# Side-chain swaps in a minibinder against a Triparma kinesin light chain

Target, kinesin light chain from Triparma (possibly a single domain): MGYNELRSCKGKRGRVRNRLHVREAFGEENVVTLNTLNQLGCRLQENGELEESRKVKERCLAGQERVLGEDHKDTLATVMNLGAVYHELEDYEKALEYYERALKGYEKTLGRTHPSTLDTVMNIATVYMDGLKDFGKAE

Starting minibinder, 81 residues: MSFITALLAELKEQGKKSAGDVFDILVKYYDDDDDDDDDSPNTRYAKRQLRKAKKNPEAAKEALHKFLEDSGDDEIKAILQ

Co-folded model of the target and the binder:
Amino acid sequence: MGYNELRSCKGKRGRVRNRLHVREAFGEENVVTLNTLNQLGCRLQENGELEESRKVKERCLAGQERVLGEDHKDTLATVMNLGAVYHELEDYEKALEYYERALKGYEKTLGRTHPSTLDTVMNIATVYMDGLKDFGKAE
Amino acid sequence: MSFITALLAELKEQGKKSAGDVFDILVKYYDDDDDDDDDSPNTRYAKRQLRKAKKNPEAAKEALHKFLEDSGDDEIKAILQ
Repeated sequence: MGYNELRSCKGKRGRVRNRLHVREAFGEENVVTLNTLNQLGCRLQENGELEESRKVKERCLAGQERVLGEDHKDTLATVMNLGAVYHELEDYEKALEYYERALKGYEKTLGRTHPSTLDTVMNIATVYMDGLKDFGKAE
Repeated sequence: MSFITALLAELKEQGKKSAGDVFDILVKYYDDDDDDDDDSPNTRYAKRQLRKAKKNPEAAKEALHKFLEDSGDDEIKAILQ
């Protein structure tokens, strides 16, 4: 009762400000911790810290897969974000791996013409455009 | 991959038959939207990619055509003829 009762008391009052205490009590794989990791990853990307953003987002993704599932909207958004980070890092193979996973998940859960699905297709096309230009086409 | 196949089949039904037609549909989808303060980071990134593609539309169409060919889907290949 002690550990869970302390969390329950703070949660009952709707005190969102106590999210950091919940994170410390439940570790990095709970929903509150995952939201914090997602926010940190986005801030790092906006600041141009792409390798650190990648590391944080991969950690976030692994937790989201366990806690929320592979097809959860937040999980798929992180998959898409990782594709974009790898795309900016010019790791086109990894970018496509994540984008194709996101495409499959969005298509399954939201449909073929949903904006998130279309965003993913646009990103894939430009990875091909960037990769063909960088490689000079083997033909 | 199944999404691209279904999109191309829909384009074929509408009388559009190429990777260039897919690109034109994507451009049309975004043409009515300016950058929006409420856009998610993913949407903002995709809009940036669209703007890059519009600066070199023939390269973008070629890349999309190559992506669809590389899918290995026989129905897609038949549509691209």

The target site is mostly helical. Its nonpolar stretch includes Leu118, Val121, Met122, Tyr128 and Met129, with charges at Glu88, Glu107, Arg112, Asp119 and Asp130. All four binder helices contact it. Every structure and change in binding described here is computed from predicted interfaces, not measured.

## p.Ala53Leu + p.Glu62Lys

With p.Ala53Leu + p.Glu62Lys, computed binding goes up from the start, and this design becomes the current lead. In binder helix 3, Ala53 only grazes the target, whereas leucine rests against target Ala125, Thr126 and Met129. Binder position 62 makes no lasting contact either way, so better nonpolar filling is the likelier cause, although neither swap is tested alone.

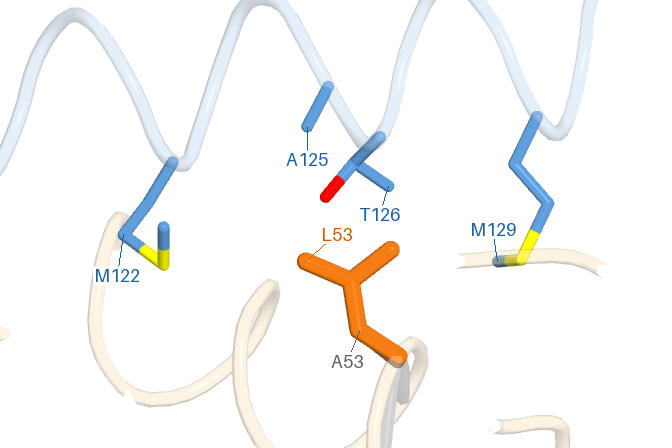
The p.Ala53Leu swap, old side chain gray and new orange, with target Met122, Ala125, Thr126 and Met129 in blue. Throughout, dashed lines are the polar contacts of just the one model drawn; the text goes by what most predictions agree on, which may be fewer bonds.

## p.Leu50Val + p.Lys55Ala

Adding p.Leu50Val + p.Lys55Ala gives a design that ranks better, and both swaps are kept. In binder helix 3, valine retains leucine's contact with target Met122, while position 55 stays off the interface. Binder Leu53 now also lies against that methionine, perhaps because its smaller neighbour leaves room.

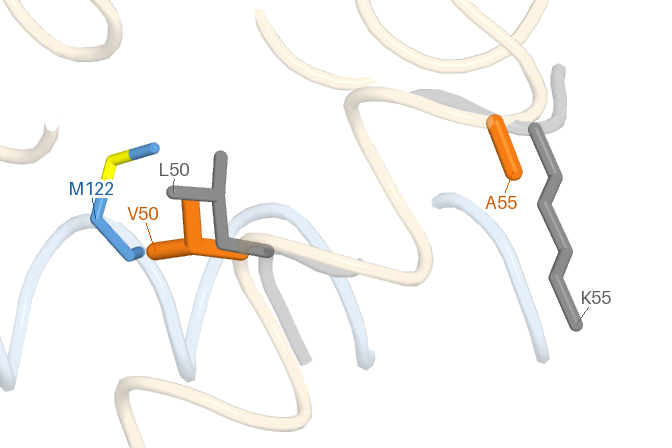
The p.Leu50Val + p.Lys55Ala swaps with target Met122.

## p.Asn42His + p.Phe67Trp

The p.Asn42His + p.Phe67Trp design ranks about level with the current lead, which stands. Histidine in binder helix 3 still touches target Met80 but loses asparagine's hydrogen bond to the target Ala77 backbone. In helix 4, the larger tryptophan adds target Val121 to Ile124 and Tyr128. Loss and gain may cancel.

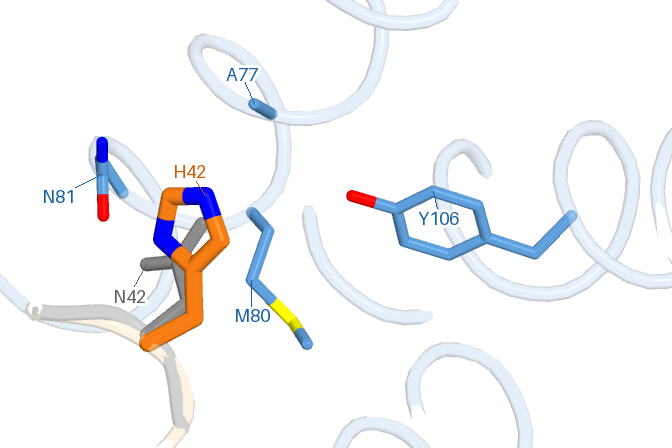
The p.Asn42His swap near target Ala77, Met80 and Asn81.

## p.Tyr45Ser + p.Gln49Asp + p.Lys52Arg

Computed binding goes down sharply with p.Tyr45Ser + p.Gln49Asp + p.Lys52Arg, and the swaps are dropped. No reliable complex is predicted, leaving only the old helix 3 contacts as clues. Binder Tyr45 covers target Ala84, Glu88 and Asn123 and hydrogen-bonds to His87, a span serine cannot match. Binder Asp49 might also be repelled by target Asp130, the salt-bridge partner of binder Lys52.

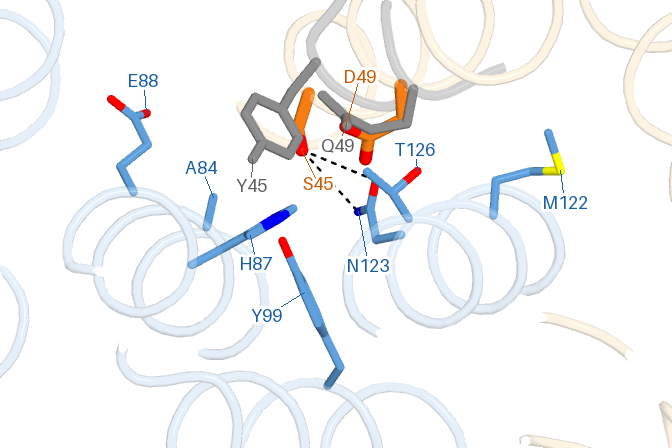
The p.Tyr45Ser + p.Gln49Asp swaps with target Ala84, His87, Glu88, Asn123 and Thr126.

## p.Phe3Tyr + p.Gln49Leu

The pair p.Phe3Tyr + p.Gln49Leu ranks far worse than the current lead, and the binder cannot be placed with confidence. Binder Phe3, in helix 1, normally lies against target Arg112 and Val121, where an added hydroxyl may be costly to bury. Leucine removes a polar amide beside target Thr126. Either could be responsible.

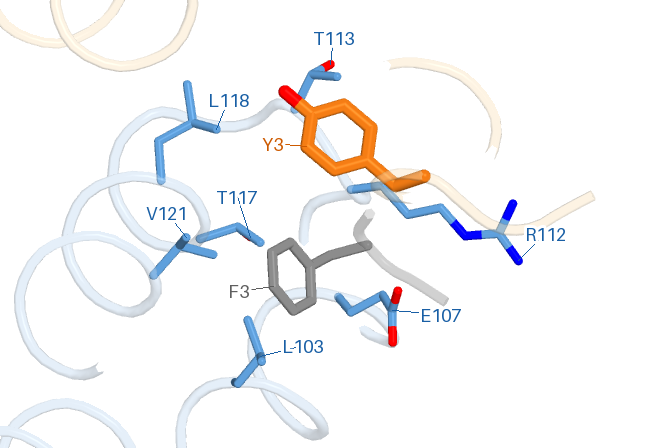
The p.Phe3Tyr variant laid onto the earlier pose, with target Glu107, Arg112 and Val121.

## p.Tyr29Arg + p.Lys66Arg + p.Phe67Trp

With p.Tyr29Arg + p.Lys66Arg + p.Phe67Trp, computed binding is essentially unchanged, and the current lead stays. Binder Arg29 meets target Leu118, which tyrosine only skims, and binder Arg66 keeps lysine's contact with target Tyr128. The tryptophan reaches further, to target Leu103 and Val121, but again its extra contacts come with no net gain.

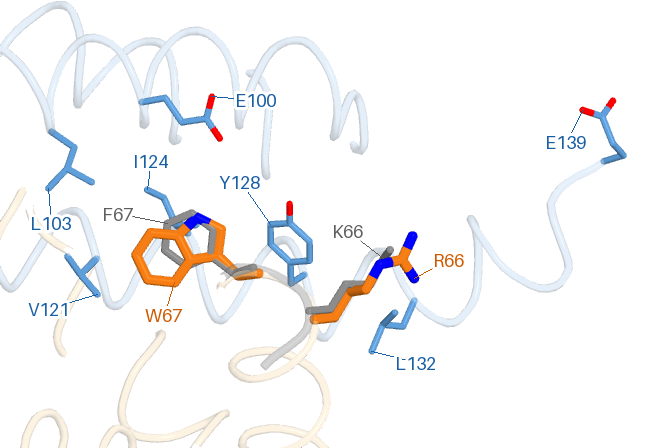
The p.Lys66Arg + p.Phe67Trp swaps with target Leu103, Val121, Ile124 and Tyr128.

## p.Phe3Lys + p.Gln49Glu + p.Lys66Ala

The design carrying p.Phe3Lys + p.Gln49Glu + p.Lys66Ala ranks much worse and is set aside. It has no dependable pose. Lysine would bring charge beside nonpolar target Val121, glutamate would add acid near target Asp130, and alanine shortens a side chain on target Tyr128. Binder Gln49 is replaced in all three steep losses so far, though never alone.

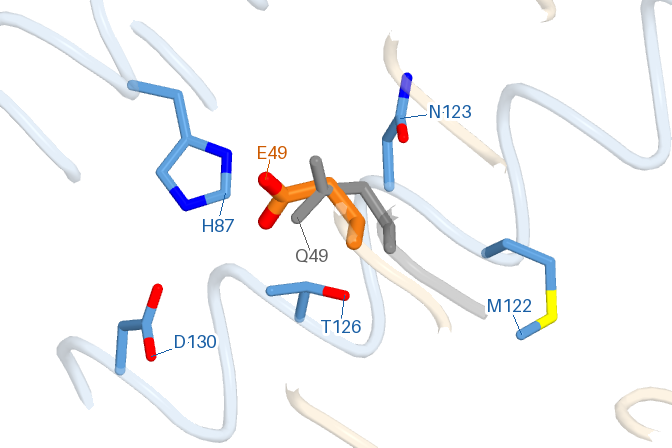
The p.Gln49Glu swap with target Asn123, Thr126 and Asp130.

## p.Met1Asp + p.Tyr29Leu + p.Lys66Ala

With p.Met1Asp + p.Tyr29Leu + p.Lys66Ala, computed binding goes up, and all three are carried forward. At the binder's N terminus, methionine has no stable partner, but aspartate forms a salt bridge with target Arg112, a plausible source of the gain. Binder Leu29 makes no lasting contact. Binder Ala66 still touches target Tyr128, suggesting that this swap is not what harms the preceding design.

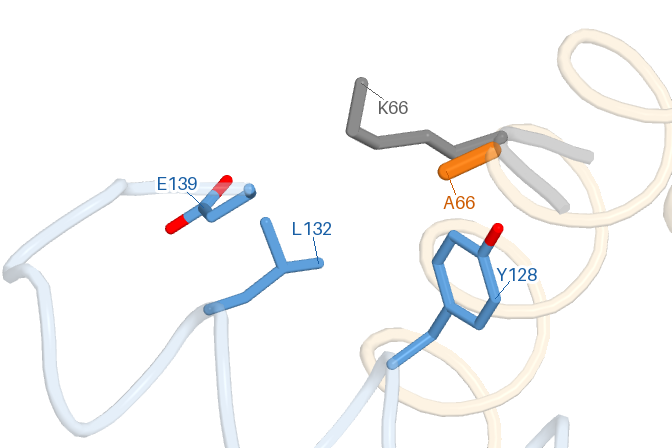
The p.Lys66Ala swap with target Tyr128, Leu132 and Glu139.

## p.Ala59Val + p.Ala63Arg

The p.Ala59Val + p.Ala63Arg design ranks far worse than the current lead and yields no trustworthy complex. Both helix 4 alanines of the binder sit against target Met129, and the second also meets target Tyr128. Such close approach probably leaves little room for a branched valine or a long arginine.

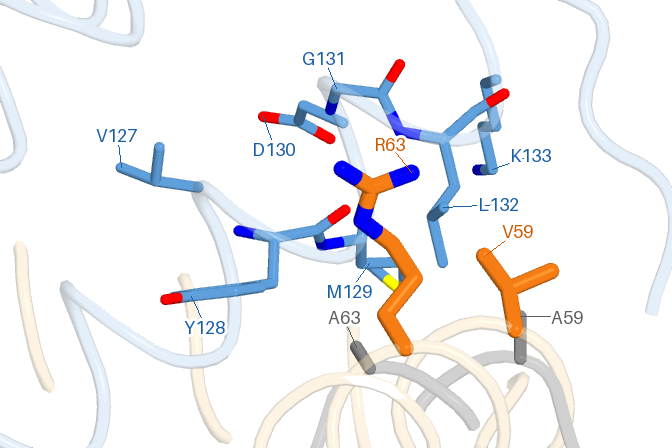
The p.Ala59Val + p.Ala63Arg variant laid onto the earlier pose, with target Tyr128, Met129 and Leu132.

## p.Phe3Ile + p.Ala6Leu + p.Ala59Pro

After p.Phe3Ile + p.Ala6Leu + p.Ala59Pro, computed binding goes down steeply, so none is kept. The binder docks differently: its position 3 loses target Glu107, Leu118 and Val121, and its position 6 loses target Arg112. The proline still touches target Met129. Reshaping helix 1 may dislodge it, though proline could also disturb helix 4.

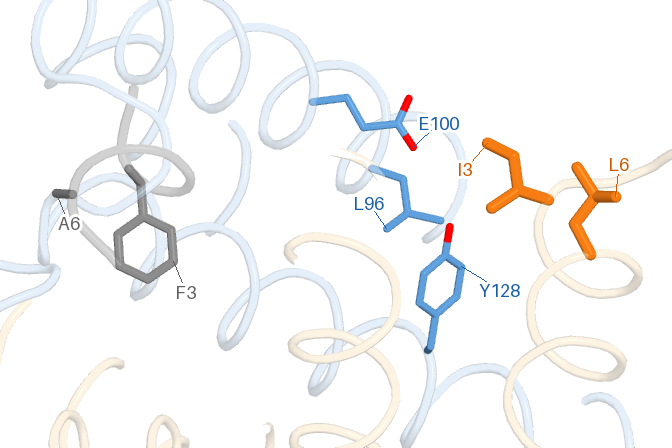
The p.Phe3Ile + p.Ala6Leu swaps, with the old binder laid onto the new pose, near target Leu96, Glu100 and Tyr128.

## p.Phe3Leu + p.Asp70Asn

The combination p.Phe3Leu + p.Asp70Asn ranks worse and is not retained. Binder Leu3 preserves the backbone hydrogen bond to target Glu107 and touches Arg112, Thr117 and Val121, but no longer Leu118. In helix 4, asparagine loses aspartate's hydrogen bond to target Tyr128, and binder Ala66 also leaves that ring. An amide accepts hydrogen bonds less strongly than a carboxylate, which may contribute.

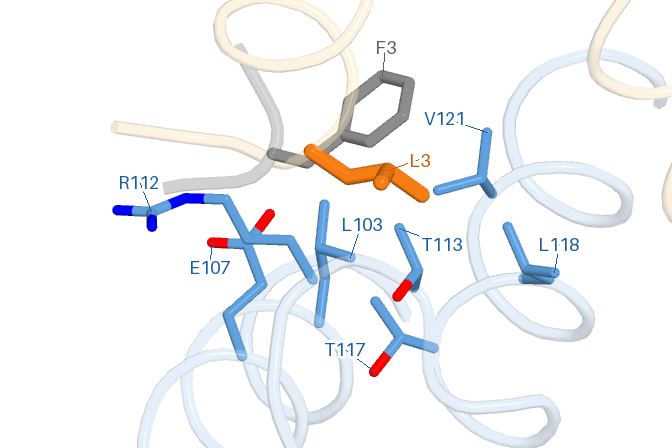
The p.Phe3Leu swap with target Glu107, Arg112, Thr117, Leu118 and Val121.

## p.Thr5Asp + p.Lys17Gly + p.Ala63Gly

With p.Thr5Asp + p.Lys17Gly + p.Ala63Gly, computed binding goes down, and the current lead stands. Binder Thr5 brushes target Arg112, yet aspartate forms no salt bridge there, and binder loop position 17 remains out of contact. Binder Gly63 only skims target Tyr128 and Met129. Losing alanine's methyl group plausibly costs both packing and helix stability.

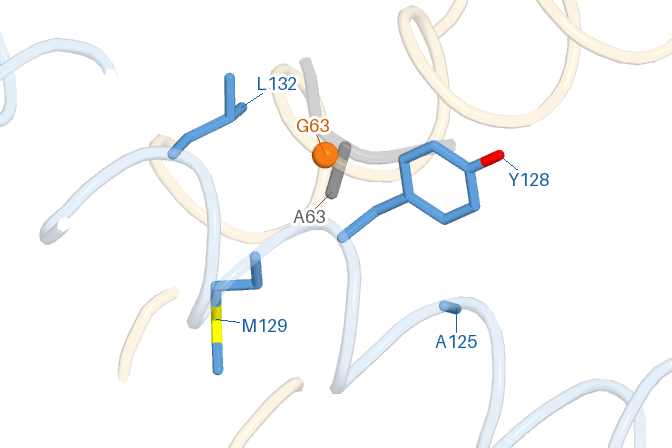
The p.Ala63Gly swap with target Tyr128, Met129 and Leu132.

## p.Tyr45Lys + p.Ala59Gly

The p.Tyr45Lys + p.Ala59Gly design ranks far worse and is discarded. Its placement is uncertain, but lysine probably cannot replace the flat ring over target Ala84 and the hydroxyl bonded to target His87, even with acidic Glu88 nearby. Glycine also removes a methyl group that meets target Met129.

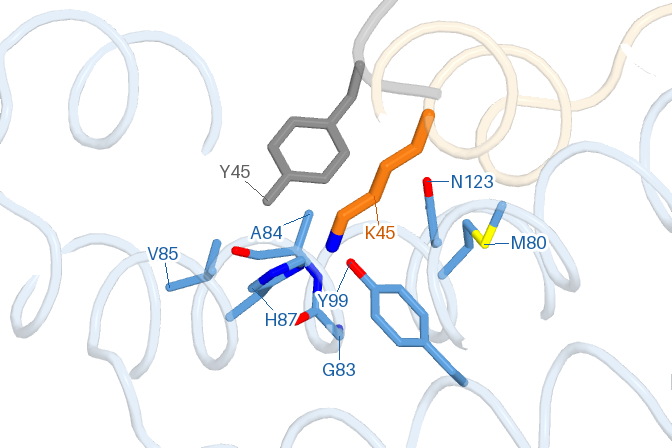
The p.Tyr45Lys variant laid onto the earlier pose, with target Ala84, His87 and Asn123.

## p.Thr5Ser + p.Asp33Asn + p.Asn56Gln

Together, p.Thr5Ser + p.Asp33Asn + p.Asn56Gln rank better and join the current lead. Each position previously has little or no contact. Now binder Ser5 hydrogen-bonds to target Arg112, and uncharged binder Asn33 rests on nonpolar target Leu118. The longer Gln56, in a binder loop, lies against target Met129 and hydrogen-bonds to Lys133. Any of these may help, despite a lost hydrogen bond from binder Thr43 to target Asp119.

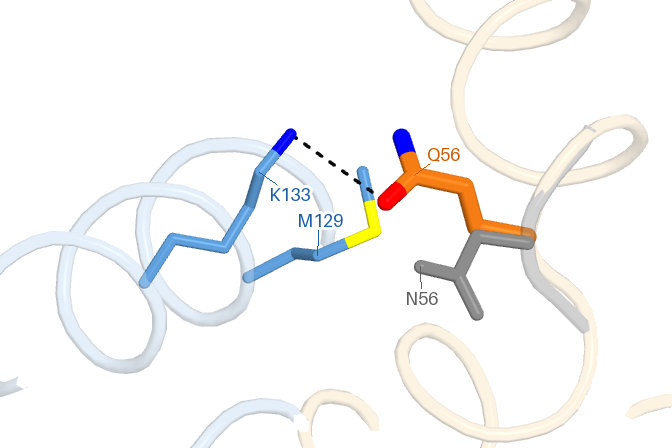
The p.Asn56Gln swap with target Met129 and Lys133.

## p.Leu29Ile + p.Asp34Met

With p.Leu29Ile + p.Asp34Met, computed binding goes up, and both are adopted. In binder helix 2, isoleucine settles against target Leu118, which leucine hardly reaches, so its branching may fit better. Binder loop position 34 has no stable partner before or after, and contacts do not explain any part it plays.

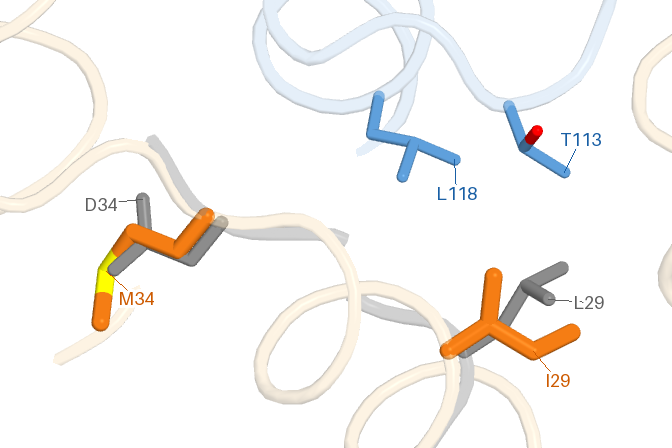
The p.Leu29Ile + p.Asp34Met swaps with target Thr113 and Leu118.

## p.Asp1Gln + p.Leu26Tyr + p.Asn33Ser

The p.Asp1Gln + p.Leu26Tyr + p.Asn33Ser design ranks much worse than the current lead. Target Arg112 loses both its salt bridge with binder Asp1 and its hydrogen bond with binder Ser5. In helix 2, the shorter serine scarcely reaches target Leu118, while tyrosine keeps leucine's contacts with target Val121 and Met122. The lost polar bonds may matter, though strain from the bulkier ring cannot be excluded.

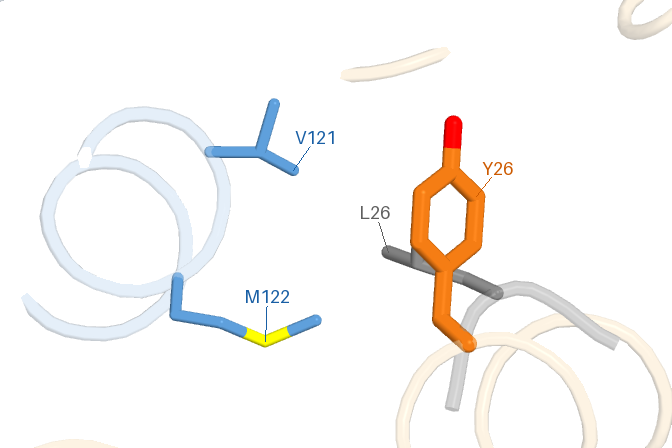
The p.Leu26Tyr swap with target Val121 and Met122.

## The resulting design and what the predictions favor

The best design is the one completed by p.Leu29Ile + p.Asp34Met. It ranks far better than the start and has a confidently predicted interface.

Its sequence: DSFISALLAELKEQGKKSAGDVFDILVKIYDDNMDDDDDSPNTRYAKRQVRKLKAQPEAAKKALHAFLEDSGDDEIKAILQ

Relative to the start, it carries p.Met1Asp + p.Thr5Ser + p.Tyr29Ile + p.Asp33Asn + p.Asp34Met + p.Leu50Val + p.Ala53Leu + p.Lys55Ala + p.Asn56Gln + p.Glu62Lys + p.Lys66Ala.

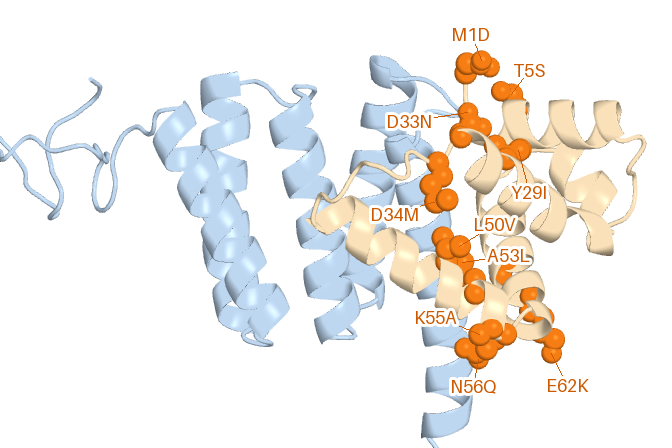
The whole final complex, target pale blue and binder pale orange, with side chains that differ from the start as orange spheres.

Because swaps always come in groups, preferences at single positions are inferences. Along the target's stretch from Leu118 to Met129, the predictions favor aliphatic binder side chains: Leu26, Ile29, Val50 and Leu53. They favor keeping two binder aromatics, Phe3 against target Val121 and Tyr45 against target Ala84 and His87, along with neutral, polar Gln49 over target Thr126.

Around this core, the favored polar partners are binder Asp1 and Ser5 for target Arg112, binder Lys52 for target Asp130, and binder Asp70 for target Tyr128. Alanine suits binder positions 59 and 63, where helix 4 runs close to target Met129.

Enlarging binder Phe67 brings no evident computed benefit. The predictions argue against replacing binder Phe3, Tyr45 or Gln49, neutralizing Asp1 or Asp70, and putting either bulk or glycine at positions 59 and 63.